Substitutions in a minibinder against a bacterial PH domain-containing protein

The target, a bacterial PH domain-containing protein: MHITKVRARDVRRDKHADRVSGVLLLETESGQISLNVTAPAKEASDDALWLDALRQLRRLPEFRRDVTRITLAASALDGMCAEA

The starting minibinder, 63 residues long: MRVIELSKEDNVYLVETDKGKPIIKFYVDGDIFIQFIFGPKNIPKEDLEEAERLAREVRRELQ

Here is the predicted structure of the unmutated complex.
């Protein structure tokens, strides 16, 4: 699977748990993947949310056996969390 | 629109239209919830939204 773009949507801070959550949309050649992601608010960066998505993707049967099949375009993560 | 269990062992489910067109394949394992959307540009927005709602409902019932 080759991921061409990653975008974050509905990024919100949960003040009760002091966590940031959102939805990552992964554009691939064959379709779109949607994952709910979360990270501690103090670590909430583009990398932290992406790492949570990658952690979940490894759990899929088709990627558990062949995780090296997940590749990213060089600019896929650019502007993923375009927080204003 | 209906939900089909693709693999009980792998916790993989499929949402299809009444005509059998796949919309979302999803995986539920505890707090992990991953949705794979088949060709989102070819699916009416309301169908995609309903399919996503059904997938979340299935997740809730499994918890």
């Amino acid at each position: 699977m080759h991921i061409t773009k990653v975008r974050a949507r509905d990024v919100r801070r949960d003040k009760h748990a002091d966590r940031v959550s959102g939805v990552l949309l992964l554009e691939t050649e064959s379709g779109q993947i949607s994952l709910n992601v979360t990270a501690p608010a103090k670590e909430a960066s583009d990398d932290a949310l992406w790492l949570d998505a990658l952690r979940q993707l490894r759990r899929l049967p088709e990627f558990r056996r062949d995780v090296t099949r997940i590749t990213l375009a060089a600019s896929a993560l650019d502007g993923m969390c375009a927080e204003a | 629109m209906r939900v089909i269990e693709l693999s009980k062992e792998d916790n993989v489910y499929l949402v299809e239209t009444d005509k059998g067109k796949p919309i979302i394949k999803f995986y539920v394992d505890g707090d992990i919830f991953i949705q794979f959307i088949f060709g989102p540009k070819n699916i009416p927005k309301e169908d995609l939204e309903e399919a996503e709602r059904l997938a979340r409902e299935v997740r809730r019932e499994l918890q």

The binder's fourth strand pairs with a target strand running from Gln32 to Asn36. Nearby, binder side chains meet the target's helical Gln56 and Arg59 and the loop residues Leu60 and Pro61. All structures and binding outcomes here are computed predictions, not measurements. Substitutions are always in the binder, and each design builds on the running best, initially the starting sequence.

Problem: Binder Phe33, on the fourth strand, only grazes target Ser34, Leu35, Asn36 and Gln56. Weaker or stronger: the binder with F33Y?

Solution: Weaker, by prediction. No reliable bound structure emerges, and the old light contacts do not explain the cost of adding a hydroxyl.

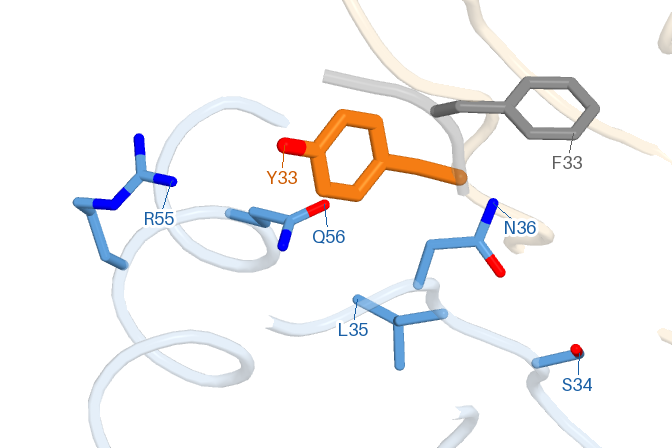
F33Y, overlaid on the earlier pose near target Asn36 and Gln56, with the old side chain gray, the new one orange and target residues blue. Only one of the repeated predictions is pictured each time, with dashes for its possible hydrogen bonds; the text counts only contacts that most of the models share.

Problem: Binder Ile34 nestles against target Leu35, Gln56 and Leu60. Does I34N strengthen, weaken or preserve binding?

Solution: Weakens, by this estimate. The new placement is uncertain, but a polar amide probably suits the leucines poorly.

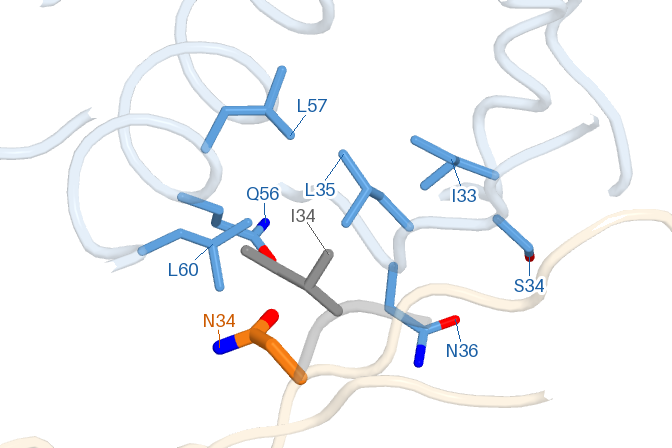
I34N beside target Leu35, Gln56 and Leu60.

Problem: Consider V12M, I32N and I34S together. Binder Val12, on the second strand, has no lasting target contact; Ile32 rests on target Gln56 and Arg59, and Ile34 on the leucine patch. Do they raise, lower or preserve binding?

Solution: They lower predicted binding, leaving no dependable pose. Lost hydrophobic contact is plausible, though no single substitution can be blamed.

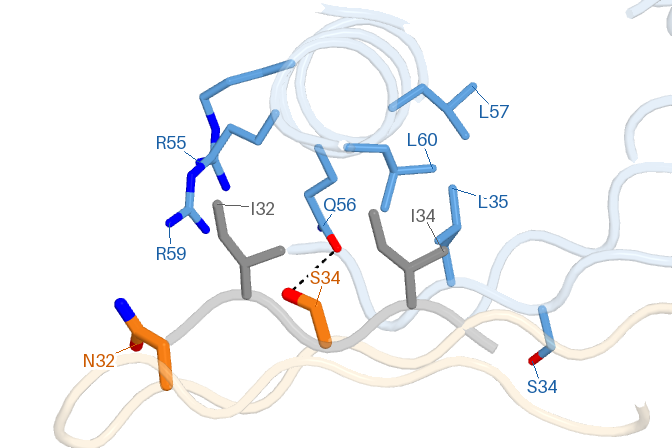
I32N and I34S near target Leu35, Gln56, Arg59 and Leu60.

Problem: I34K puts lysine where the binder's isoleucine meets target Leu35, Gln56 and Leu60. Does it bring about stronger binding than the running best?

Solution: No, predicted binding weakens, and the pose is unresolved. Like asparagine and serine, lysine brings polarity to a spot that seems to prefer hydrocarbon.

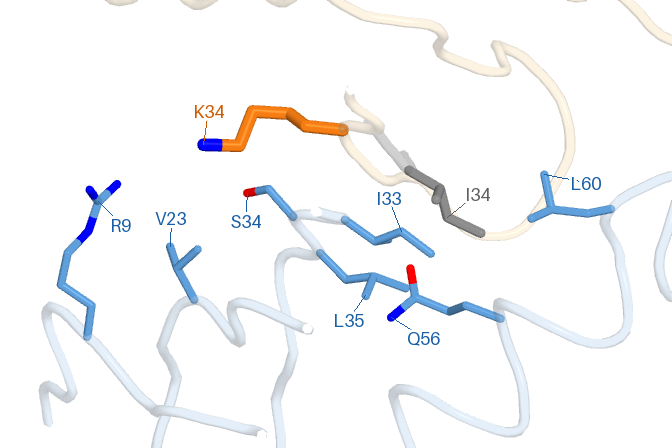
I34K, overlaid on the earlier pose near target Leu35, Gln56 and Leu60.

Problem: Binder Tyr27, on the third strand, lies against target Leu60 and Pro61. Does Y27M weaken or strengthen the grip?

Solution: Neither; the predicted grip is essentially unchanged. The ring may be dispensable, but the model cannot place this variant with confidence. Tyrosine stays.

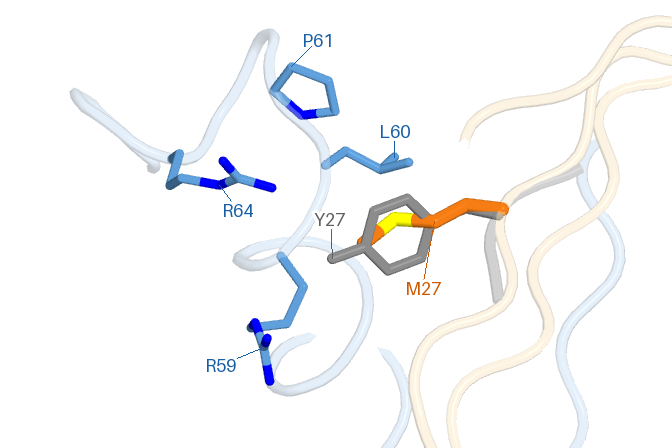
Y27M beside target Arg59, Leu60 and Pro61.

Problem: Binder Gln35 pairs backbone to backbone with target Ser34. Does the Q35R variant bind more tightly than the running best?

Solution: Yes, more tightly in the model. Arginine keeps the pairing, lies along target Ser34 and adds hydrogen bonds to it and to target Asn36, probably bracing the paired strands. Q35R is carried forward.

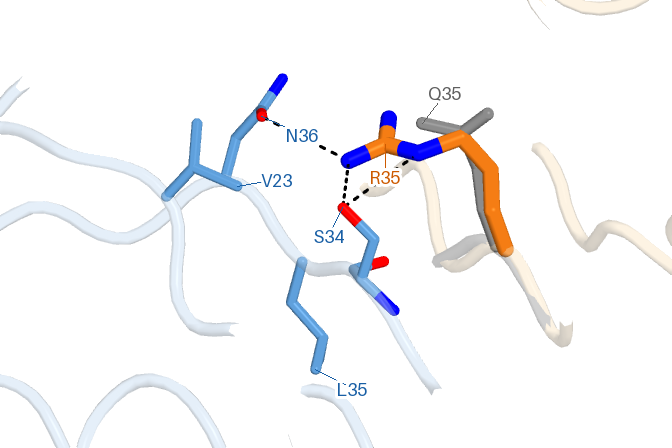
Q35R beside target Ser34 and Asn36.

Problem: Binder Phe33 brushes the target strand and target Gln56. Weaker or stronger: the binder with F33N?

Solution: Weaker, as computed, with no trustworthy pose. Since tyrosine also fares worse, a nonpolar ring may support the binder's own structure here.

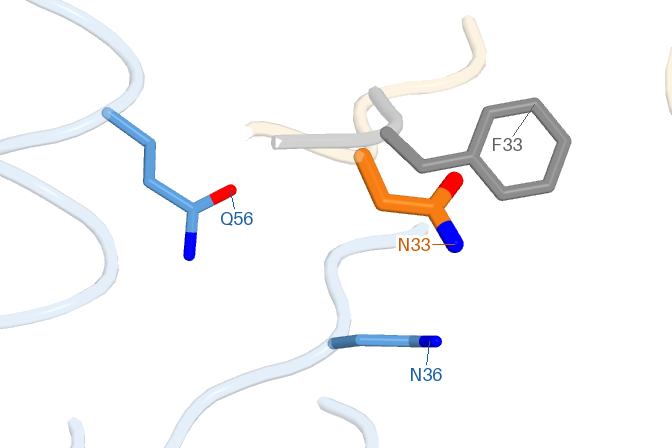
F33N near target Asn36 and Gln56.

Problem: Binder Phe36, further along the fourth strand, leans on target Ile33. Does F36H strengthen, weaken or preserve binding?

Solution: Strengthens, by this estimate. Histidine contacts target Gly31 and Ile33 and hydrogen-bonds to the backbone and side chain of target Ser30. A polar ring seems to suit this loop edge. Binder Tyr27 also gains a hydrogen bond to the backbone of target Arg59. F36H is kept.

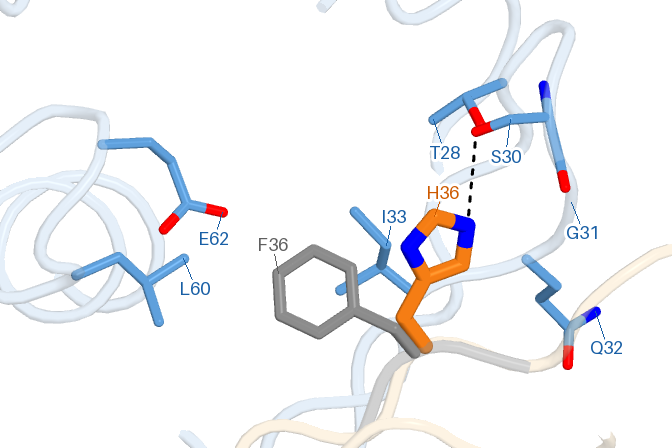
F36H beside target Ser30, Gly31 and Ile33.

Problem: Consider F38P with G39N, in a binder loop. Phe38 skims target Ser30, and Gly39 skims target Ser30 and Gly31. Does the pair raise, lower or preserve binding?

Solution: It raises predicted binding, and both are kept. Proline lightly touches target Ser30 and Gly31, while asparagine makes no stable contact. Binder His36 now rests on target Ser30 but loses its bond to that side chain and its contact with target Gly31. These contacts do not explain the gain; proline may stiffen the loop.

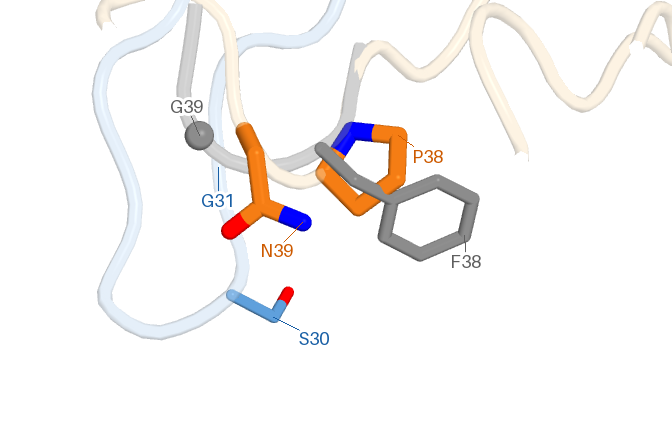
F38P and G39N near target Ser30 and Gly31.

Problem: Binder Phe33 grazes target Ser34 through Asn36 and Gln56, while binder loop residue Pro40 grazes target Gln32. Do F33M and P40A bring about stronger binding?

Solution: No, predicted binding weakens greatly. Methionine retains only faint contact with target Ser34 and Leu35, although alanine settles against target Gln32. Losing either the aromatic ring or proline's rigidity could be responsible.

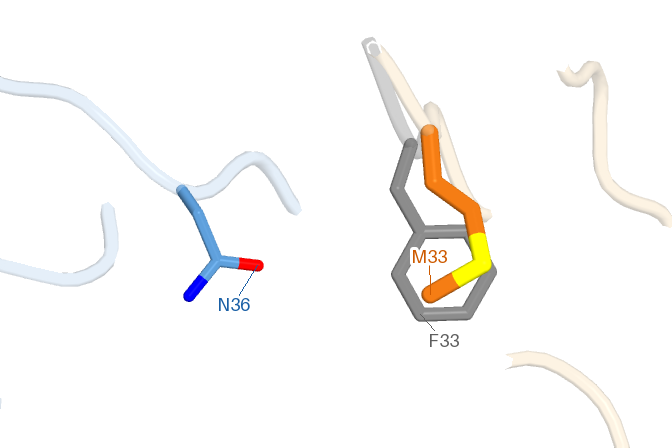
F33M near target Asn36.

Problem: Binder Asp29, on the third strand, forms a salt bridge with target Arg59, and binder Ile32 presses on target Gln56 and Arg59. Do D29N and I32V weaken or strengthen the grip?

Solution: Neither; the modelled grip is about the same. Valine keeps isoleucine's partners, while asparagine scarcely reaches the arginine, suggesting that this bridge is not essential. The running best stands.

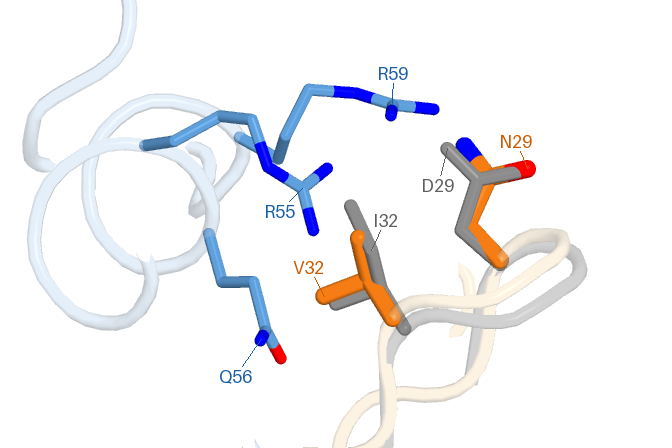
D29N and I32V near target Arg55, Gln56 and Arg59.

Problem: D29E lengthens the binder's acidic side chain that pairs with target Arg59. Does this variant bind more tightly than the running best?

Solution: Yes, more tightly by prediction. The salt bridge persists, and the extra reach may give it better geometry than aspartate allows. D29E is carried forward.

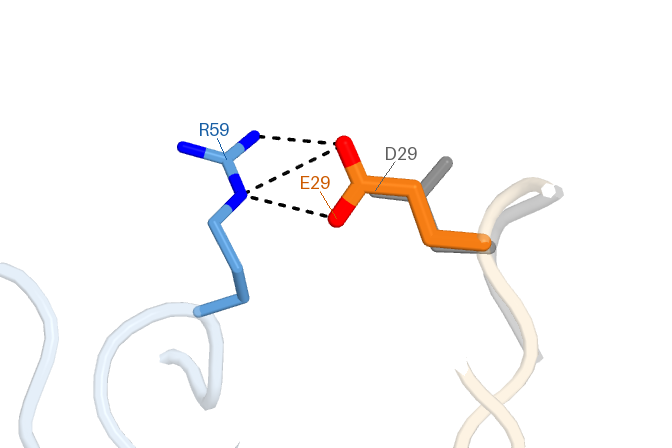
D29E beside target Arg59.

Problem: Binder Ile37 shares a backbone hydrogen bond with target Gln32. Weaker or stronger: the binder with I37L?

Solution: Neither, as computed. Leucine keeps the bond, which presumably depends little on side-chain branching. Isoleucine stays.

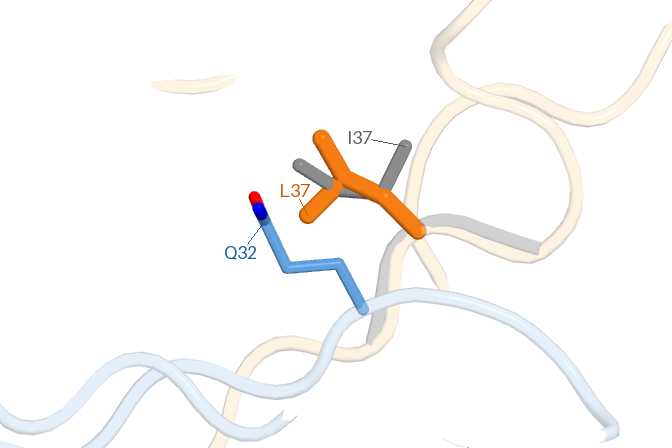
I37L beside target Gln32.

Problem: Binder Tyr27 covers target Arg59, Leu60 and Pro61, hydrogen-bonding to the target's Arg59 backbone and Arg64. Binder Arg35 holds target Ser34 through backbone and side chain. Do Y27R and R35P strengthen, weaken or preserve binding?

Solution: They weaken it sharply, by this estimate, and no reliable pose remains. Proline lacks the backbone NH used in strand pairing, and the new arginine may be repelled by the target's arginines. Either could contribute.

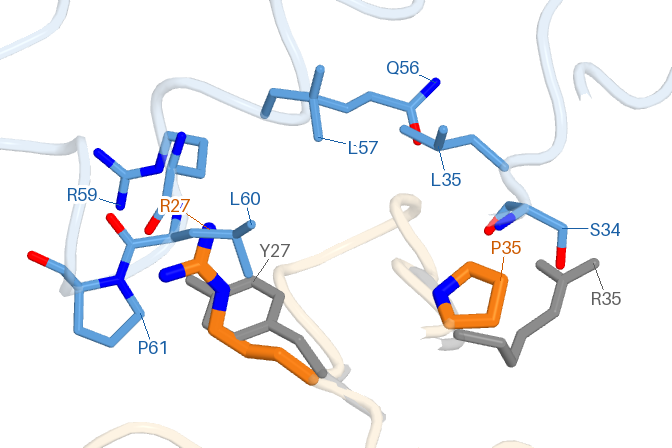
Y27R and R35P, overlaid on the earlier pose near target Ser34, Arg59 and Leu60.

Problem: Consider V12I, I24M and Y27K. Binder Val12 just reaches target Pro61, binder Ile24 on the third strand has no consistent target contact, and binder Tyr27 engages target Arg59 through Pro61 and Arg64. Do they raise, lower or preserve binding?

Solution: They raise predicted binding, and all are kept. Isoleucine sits against target Pro61, lysine lies along target Arg59 and Leu60, and methionine finds no steady partner. Binder Phe33 gains backbone hydrogen bonds with target Asn36 and Gln56 and closer contact with the former, while binder Arg35 loses a side-chain bond to target Ser34. Longer strand pairing and fuller packing may explain the gain, but the credit cannot be divided.

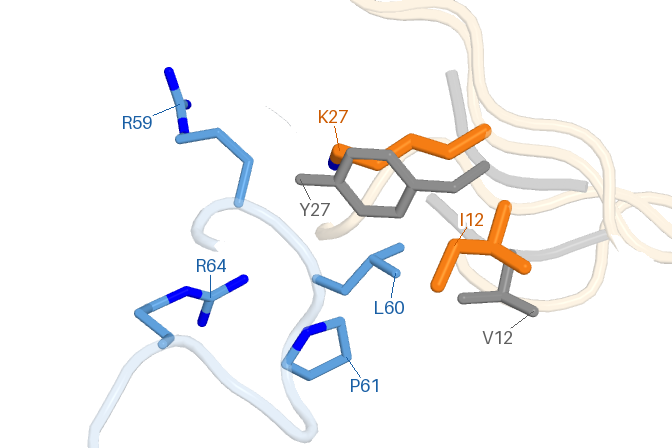
V12I and Y27K near target Arg59, Leu60, Pro61 and Arg64.

Problem: Binder Lys27 rests against target Arg59 and Leu60. Does K27R bring about stronger binding than the running best?

Solution: No, predicted binding falls steeply. Arginine keeps only the contact with target Leu60, and binder Asp10 loses its salt bridge with target Arg64. The charge is unchanged, so the bulkier guanidinium group probably fits poorly.

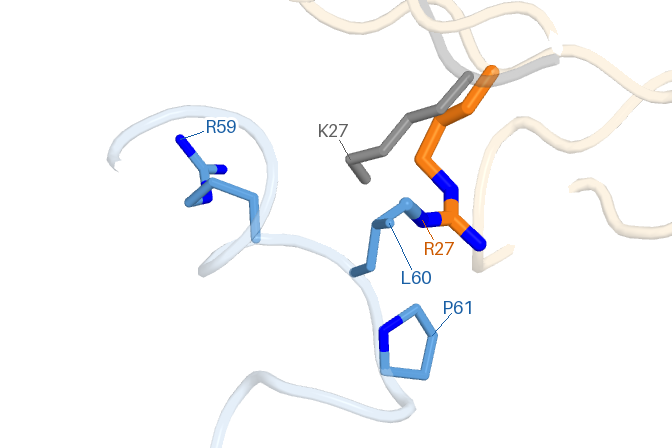
K27R beside target Arg59, Leu60 and Pro61.

The overall best design carries V12I, I24M, Y27K, D29E, Q35R, F36H, F38P and G39N. It is predicted to bind far better than the start, with a confidently modelled interface.

Its sequence: MRVIELSKEDNIYLVETDKGKPIMKFKVEGDIFIRHIPNPKNIPKEDLEEAERLAREVRRELQ

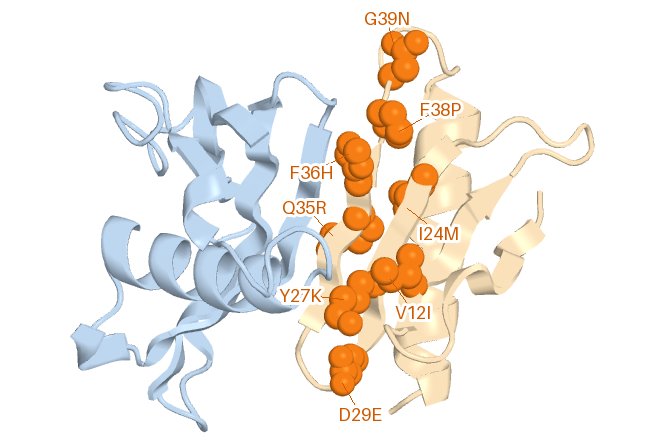
The final complex, with the target pale blue, the binder pale orange and side chains that differ from the start as orange spheres.

The predictions favor a binder strand whose residues 33, 35 and 37 pair with the backbones of target Asn36, Ser34 and Gln32. Along it, they favor phenylalanine at 33, hydrophobic isoleucine at 34 against the target's leucines, and hydrogen-bonding arginine and histidine at 35 and 36. Binder positions 32 and 37 appear to tolerate similar aliphatic side chains.

Around that strand, the favored design sets binder Asp10, Glu29 and Asp31 against target Arg64, Arg59 and Arg55, respectively. It also places binder Ile12 on target Pro61 and binder Lys27 along target Arg59 and Leu60. In the binder, the predictions argue against polar or charged residues at 34, replacing Phe33, arginine at 27 and, less certainly, proline at 35.